The starting design was a 72-residue helical minibinder set against acyl carrier protein from Pseudomonadota. All structures here were predicted, and every binding outcome was computed from them rather than measured.

Target sequence: MMSIIEELQPIFRSVFEDTGLIVTREMSANDVENWDSLNHITLIVEIELHTGLTLTTEDLMNLANVGDFIDMLESKGFIPNGAG

Starting binder sequence: MSEALKRFLDTLLEALEKKFKRPIRRRDRAAIRRYRRISRRIRELKSAPDSEIVEKILEPPKDFEEVLKEEQ

The binder sat mainly along the target helix running from Ser37 to Leu49. In its first helix, Phe8, Leu12 and Leu16 covered target Ser37 and Leu38, while Lys19 reached target Asn39. Its second helix laid Ile38, Ile42 and Leu45 over target Ile41, Thr42 and Val45, with binder Arg34 and Arg41 forming salt bridges to target Glu46 and Glu48, respectively. The third helix met target Thr57, Leu60 and Met61, and the following loop and fourth helix lay by target Asp36 and Ser37.

Each candidate carried one or two swaps in the binder and was compared with the parent sequence, the best design up to that point.

## Candidate 1: p.Asp63Tyr

Binder Asp63, in the fourth helix, touched target Asp36 and hydrogen-bonded to both the side chain and backbone of target Ser37. Predicted affinity following p.Asp63Tyr, with the parent sequence as reference, decreased. The tyrosine lay against target Ser28 and Asn30 instead, and binder Ile57 lost its hold on target His40, Leu60 and Met61. A bulky ring probably could not reproduce the compact hydrogen bonding of the carboxylate.

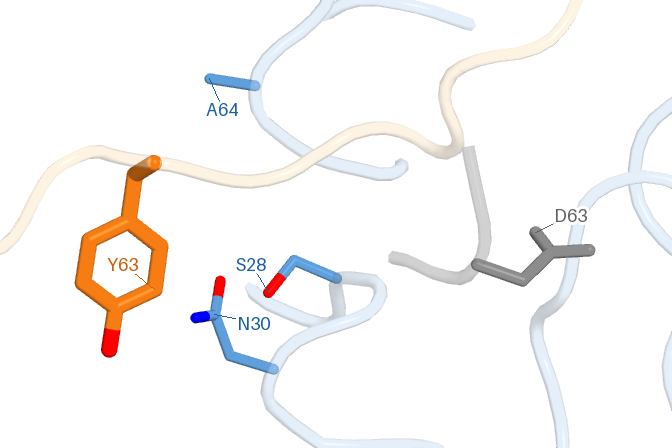
Overlay of p.Asp63Tyr, with the old side chain in gray, the new one in orange and target Ser28, Asn30 and Ala64 in blue. These views use one predicted model apiece and draw its polar contacts as dashes; the text follows the consensus of the predictions, so the two can differ.

## Candidate 2: p.Lys56Asn

Binder Lys56, in the third helix, rested against target Met61. The bottom line on p.Lys56Asn was much poorer predicted binding. Asparagine only grazed target His40, Ile44 and Leu60, and binder Ile57 left target Thr57 and Met61. The long hydrocarbon stem of lysine may have suited the methionine better than a short polar amide did.

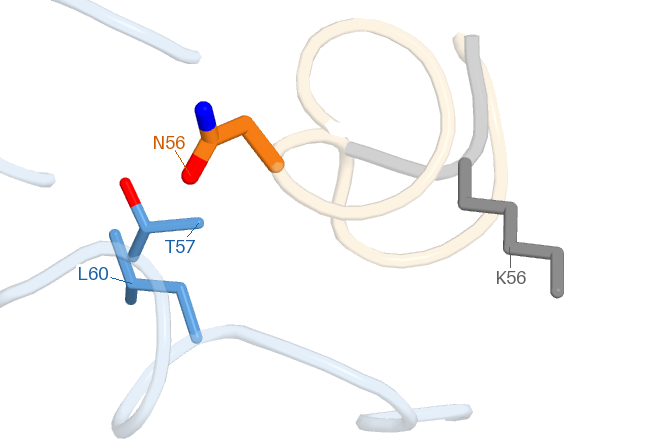
Overlay of p.Lys56Asn near target Thr57 and Leu60.

## Candidate 3: p.Leu16Ala and p.Lys56Ala

This candidate shortened binder Leu16 and Lys56, which had contacted target Leu38 and Met61, respectively. Taken together, the swaps were predicted to hurt binding. Both alanines made only marginal contact, and binder Ile57 lost its backbone hydrogen bond to target His40. Reduced nonpolar packing was a likely cause, though the share of each swap was unresolved.

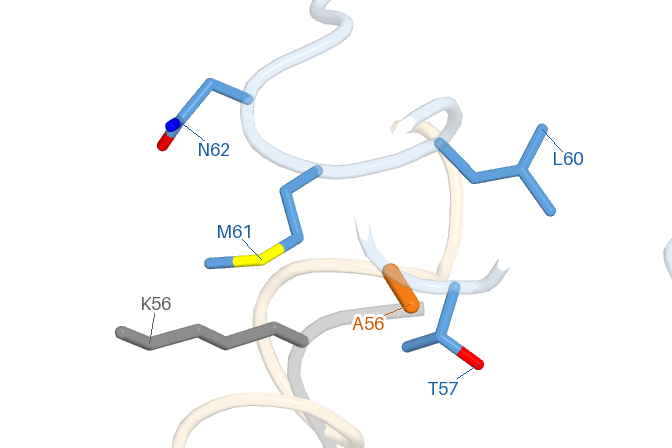
The p.Lys56Ala site with target Thr57, Leu60, Met61 and Asn62.

## Candidate 4: p.Leu16Thr and p.Lys56His

The same binder positions, facing target Leu38 and Met61, received a small branched alcohol and an imidazole ring. In the model, the pair appeared to impair binding. Binder Thr16 scarcely reached target Leu38, and binder His56 merely brushed target His40. Neither polar replacement seemed to supply the aliphatic reach of the original.

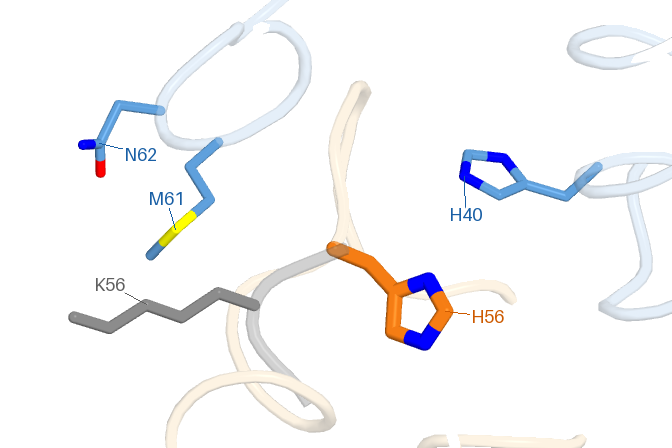
The p.Lys56His site with target His40, Met61 and Asn62.

## Candidate 5: p.Lys19Arg

Binder Lys19, in the first helix, donated a hydrogen bond to target Asn39. The model output for p.Lys19Arg was improved binding. Arginine kept that bond and also settled against target Leu38. Its longer side chain and flat guanidinium group probably let it serve both neighbours while retaining the positive charge. This candidate replaced the starting design as the parent sequence.

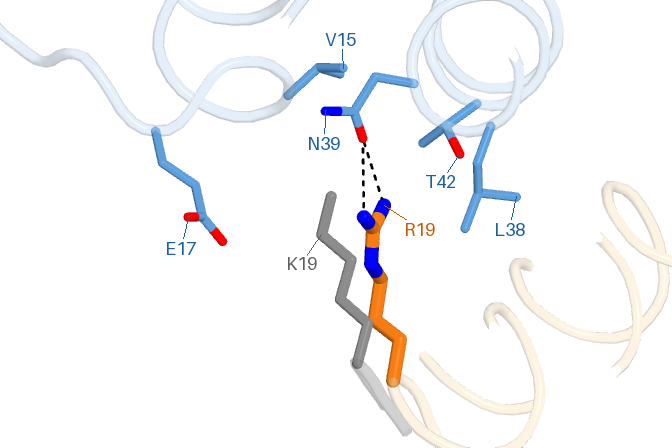
The p.Lys19Arg site with target Leu38, Asn39 and Thr42.

## Candidate 6: p.Ile38Leu and p.Ile57Met

Binder Ile38, in the second helix, touched target Thr42 and Val45. Binder Ile57, in the third, covered target Thr57, Leu60 and Met61. With both swaps, the modelled grip on the target was looser than before. Binder Leu38 added target Ile41, but binder Met57 gave up target Met61, and a backbone hydrogen bond that joined binder Lys56 to target Asn62 in the parent sequence disappeared. Flexible methionine may have seated the third helix less well, although its effect was not isolated.

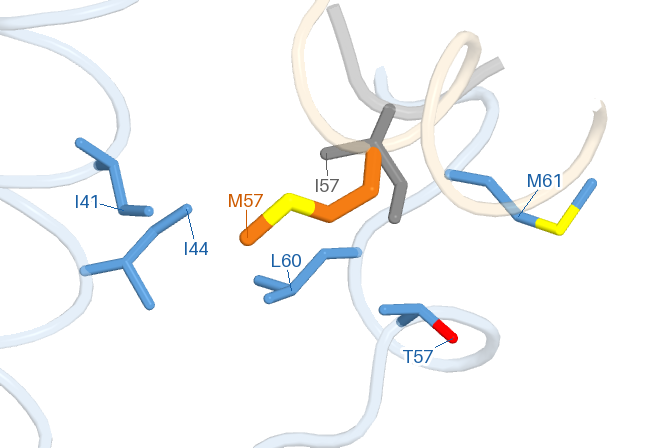
The p.Ile57Met site with target Ile41, Ile44, Thr57, Leu60 and Met61.

## Candidate 7: p.Lys56Ala

Here alanine alone replaced binder Lys56, which touched target Met61 and bonded through its backbone to target Asn62. Relative to the parent sequence, computed affinity fell sharply. No reliable bound arrangement emerged, so new contacts could not be assigned. The result implicated the lysine side chain itself, plausibly as a support for this end of the interface.

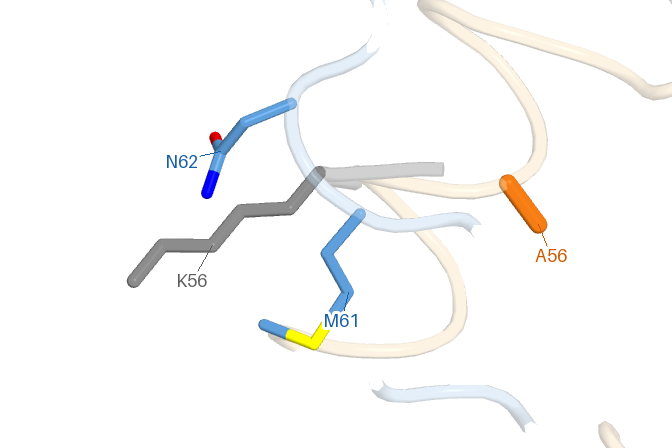
The p.Lys56Ala variant laid onto the earlier pose, beside target Met61 and Asn62.

## Candidate 8: p.Leu45Gly

Binder Leu45, in the second helix, leaned on target Ile41. For p.Leu45Gly, the prediction came down to far poorer binding. The binder could not be placed with confidence. Glycine removes the nonpolar side chain and tends to destabilize helices, and either effect could have been responsible.

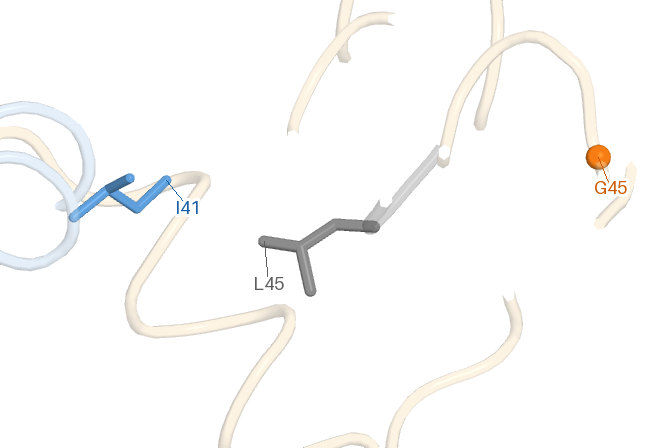
The p.Leu45Gly variant laid onto the earlier pose, beside target Ile41.

## Candidate 9: p.Arg33Tyr and p.Pro61Tyr

Binder Arg33, in the second helix, had no consistent partner, whereas binder Pro61, in the loop, touched target Trp35, Asp36, Ser37 and His40. As for the two tyrosines, they were not expected to change binding appreciably. Binder Tyr33 reached target Leu49, and binder Tyr61 added target Ala29 and a hydrogen bond to target His40. Losses may have offset these gains, since binder Ile57 no longer bonded to that histidine and binder Arg34 lost packing against target Glu46. Neither swap was kept.

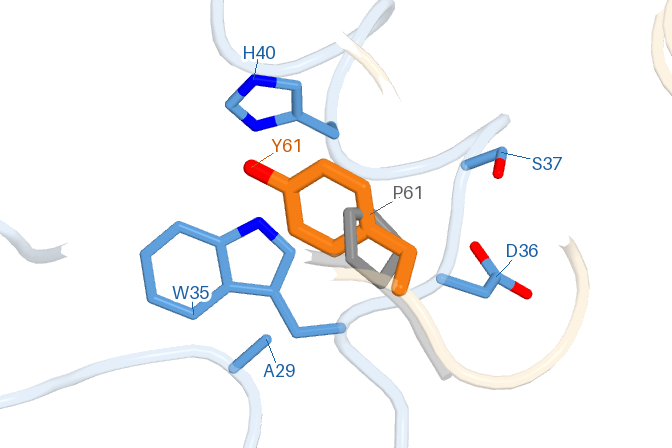
The p.Pro61Tyr site with target Ala29, Trp35, Asp36, Ser37 and His40.

## Candidate 10: p.Ala15Ile and p.Pro61Ser

Binder Ala15, in the first helix, skimmed target Leu38, and binder Pro61 lay across the target patch around Ser37 and His40. Swapping both appeared to impair modelled binding severely. The isoleucine engaged target Leu38 and the serine hydrogen-bonded to target Ser37, but the serine did not retain contact with target His40. Backbone bonds from binder Lys56 and Ile57 also vanished, suggesting that local gains came with a shifted third helix.

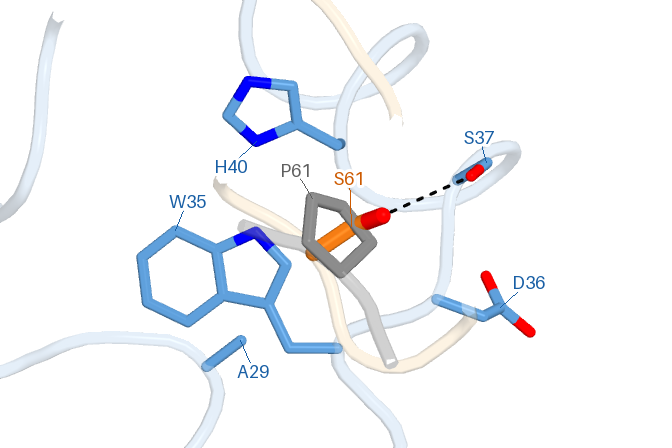
The p.Pro61Ser site with target Trp35, Asp36, Ser37 and His40.

## Candidate 11: p.Ile57Thr

Binder Ile57 nestled against target Thr57, Leu60 and Met61, its backbone bonded to target His40. For p.Ile57Thr, the model returned greatly impaired binding. The new threonine hydrogen-bonded to target His40 and, backbone to backbone, to target Leu60, but kept packing only with the latter. Binder Lys56 lost target Met61 and Asn62. Polar bonds apparently did not compensate for hydrophobic coverage of this patch.

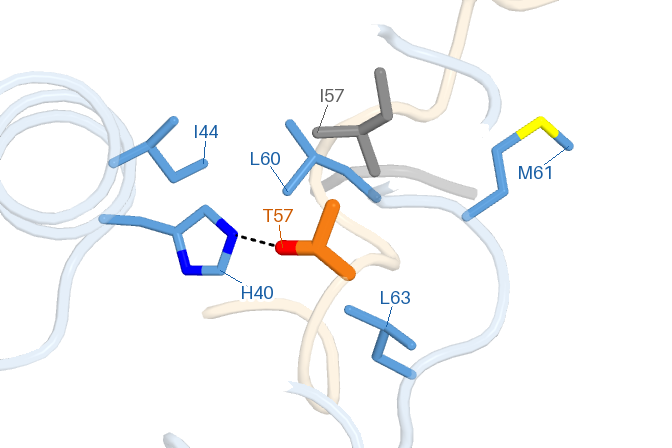
Overlay of p.Ile57Thr near target His40, Ile44, Leu60, Met61 and Leu63.

## Candidate 12: p.Arg37Thr and p.Phe64Met

Binder Arg37, in the second helix, lay over target Val45 and Leu49, while binder Phe64, in the fourth, lightly touched target Ser37. This variant's predicted grip was looser than before. Threonine preserved both of the arginine's contacts, and methionine found no stable partner. Farther away, binder Ile57 lost target Leu60 and Met61. Contacts at the swapped sites did not readily explain the decline.

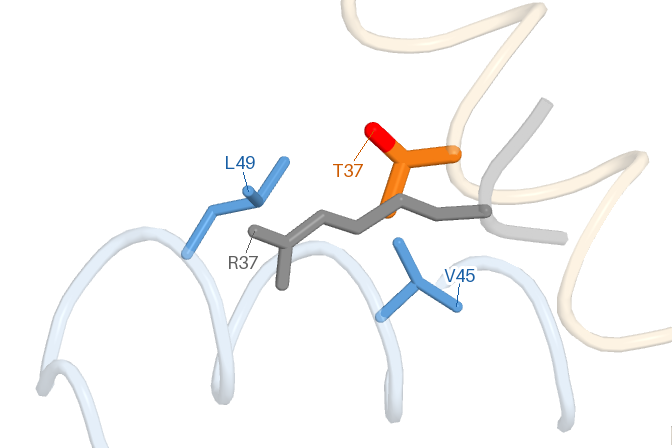
The p.Arg37Thr site with target Val45 and Leu49.

## Candidate 13: p.Arg34Ile

Binder Arg34, in the second helix, lay against target Glu46 and formed a salt bridge with it. Following p.Arg34Ile, predicted affinity dropped far below that of the parent sequence. The model settled on no trustworthy complex. Isoleucine cannot pair with a carboxylate, so loss of the salt bridge was the likely explanation.

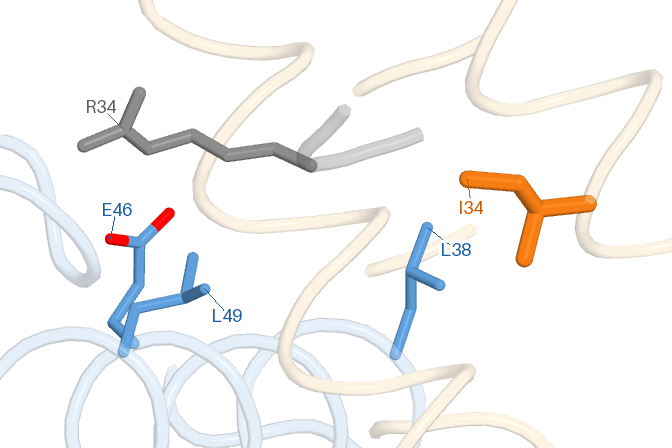
The p.Arg34Ile variant laid onto the earlier pose, with target Leu38, Glu46 and Leu49.

## Candidate 14: p.Lys56Gly and p.Ile57Met

Binder Lys56 and Ile57 both touched target Met61 from the third helix. The net result of swapping them was much poorer computed binding. Glycine made a backbone bond to target Leu63, and methionine reached target Trp35, His40, Leu43, Leu63 and Phe69. Neither retained target Met61, and binder Leu58 left target Ile41. The methionine's broad contacts may have reflected a displaced helix, perhaps loosened by the glycine.

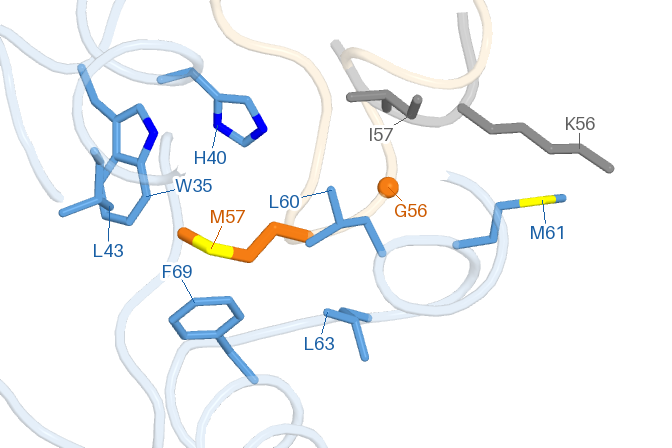
Overlay of p.Lys56Gly and p.Ile57Met near target Trp35, His40, Leu43, Met61, Leu63 and Phe69.

## Candidate 15: p.Arg19Tyr and p.Pro60His

Binder Arg19 engaged target Leu38 and Asn39, and binder Pro60, in the loop, made glancing contact with target Ala29 and Leu63. Considered as a pair, these swaps were predicted to hurt binding badly. No dependable placement was obtained. Losing either the arginine's interactions or the proline's rigidity could have contributed.

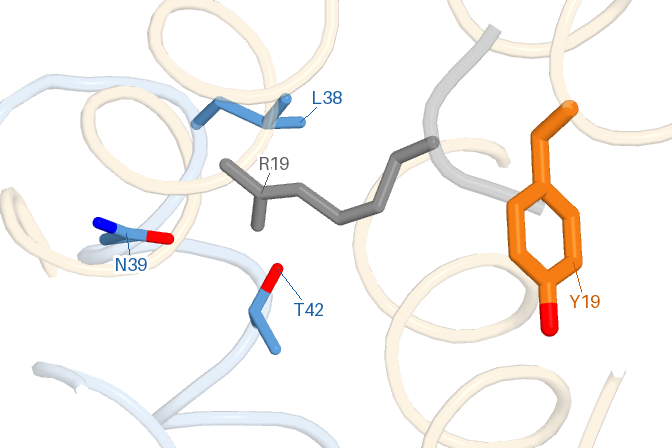
The p.Arg19Tyr site laid onto the earlier pose, with target Leu38, Asn39 and Thr42.

## Candidate 16: p.Ala30Arg and p.Pro61Ala

Binder Ala30, in the second helix, made no lasting contact, while binder Pro61 touched target Trp35, Asp36, Ser37 and His40. The two swaps appeared to improve predicted binding, and both were kept. The arginine likewise found no regular partner, and the alanine retained only target Asp36 and Ser37. The gains came from neighbours: binder Pro60 met target His40, binder Lys62 bonded to the backbone of target Ala29, and binder Arg34 reached target Leu49. Alanine may have let the loop resettle, and added positive charge may have suited the acidic target, but neither swap was tested alone.

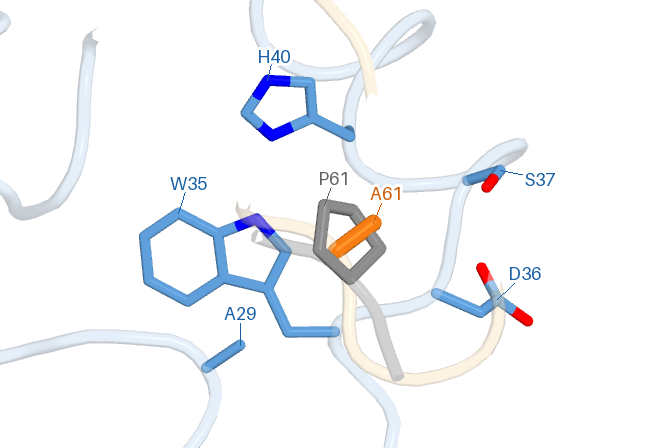
The p.Pro61Ala site with target Ala29, Trp35, Asp36, Ser37 and His40.

## The resulting design and the target's preferences

The best design was candidate 16, carrying p.Lys19Arg, p.Ala30Arg and p.Pro61Ala. It was predicted to bind better than the starting design, and its interface was modelled with confidence.

Final binder sequence: MSEALKRFLDTLLEALEKRFKRPIRRRDRRAIRRYRRISRRIRELKSAPDSEIVEKILEPAKDFEEVLKEEQ

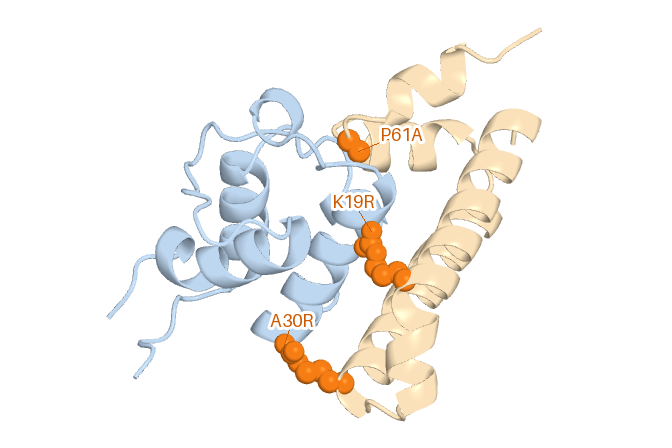
The whole final complex, with the target in pale blue, the binder in pale orange and side chains that differ from the start as orange spheres.

The predictions favored a hydrophobic centre bordered by long basic side chains. On the binder, that meant leucine at position 45 against target Ile41, and isoleucine at 57 with lysine at 56 around target Met61. They also favored arginine at 19 for target Leu38 and Asn39, arginine at 34 for target Glu46, and aspartate at 63 for target Ser37. Support for binder Leu16, Arg30 and Ala61 came only from paired swaps, and position 61 followed no simple rule of size.

The predictions argued against shortening binder Lys56, making position 57 polar, placing glycine at 45, removing the charge at 34 or putting a bulky ring at 63. New contacts were not sufficient in themselves: the favored designs added them while keeping the third helix seated against target His40 and Met61.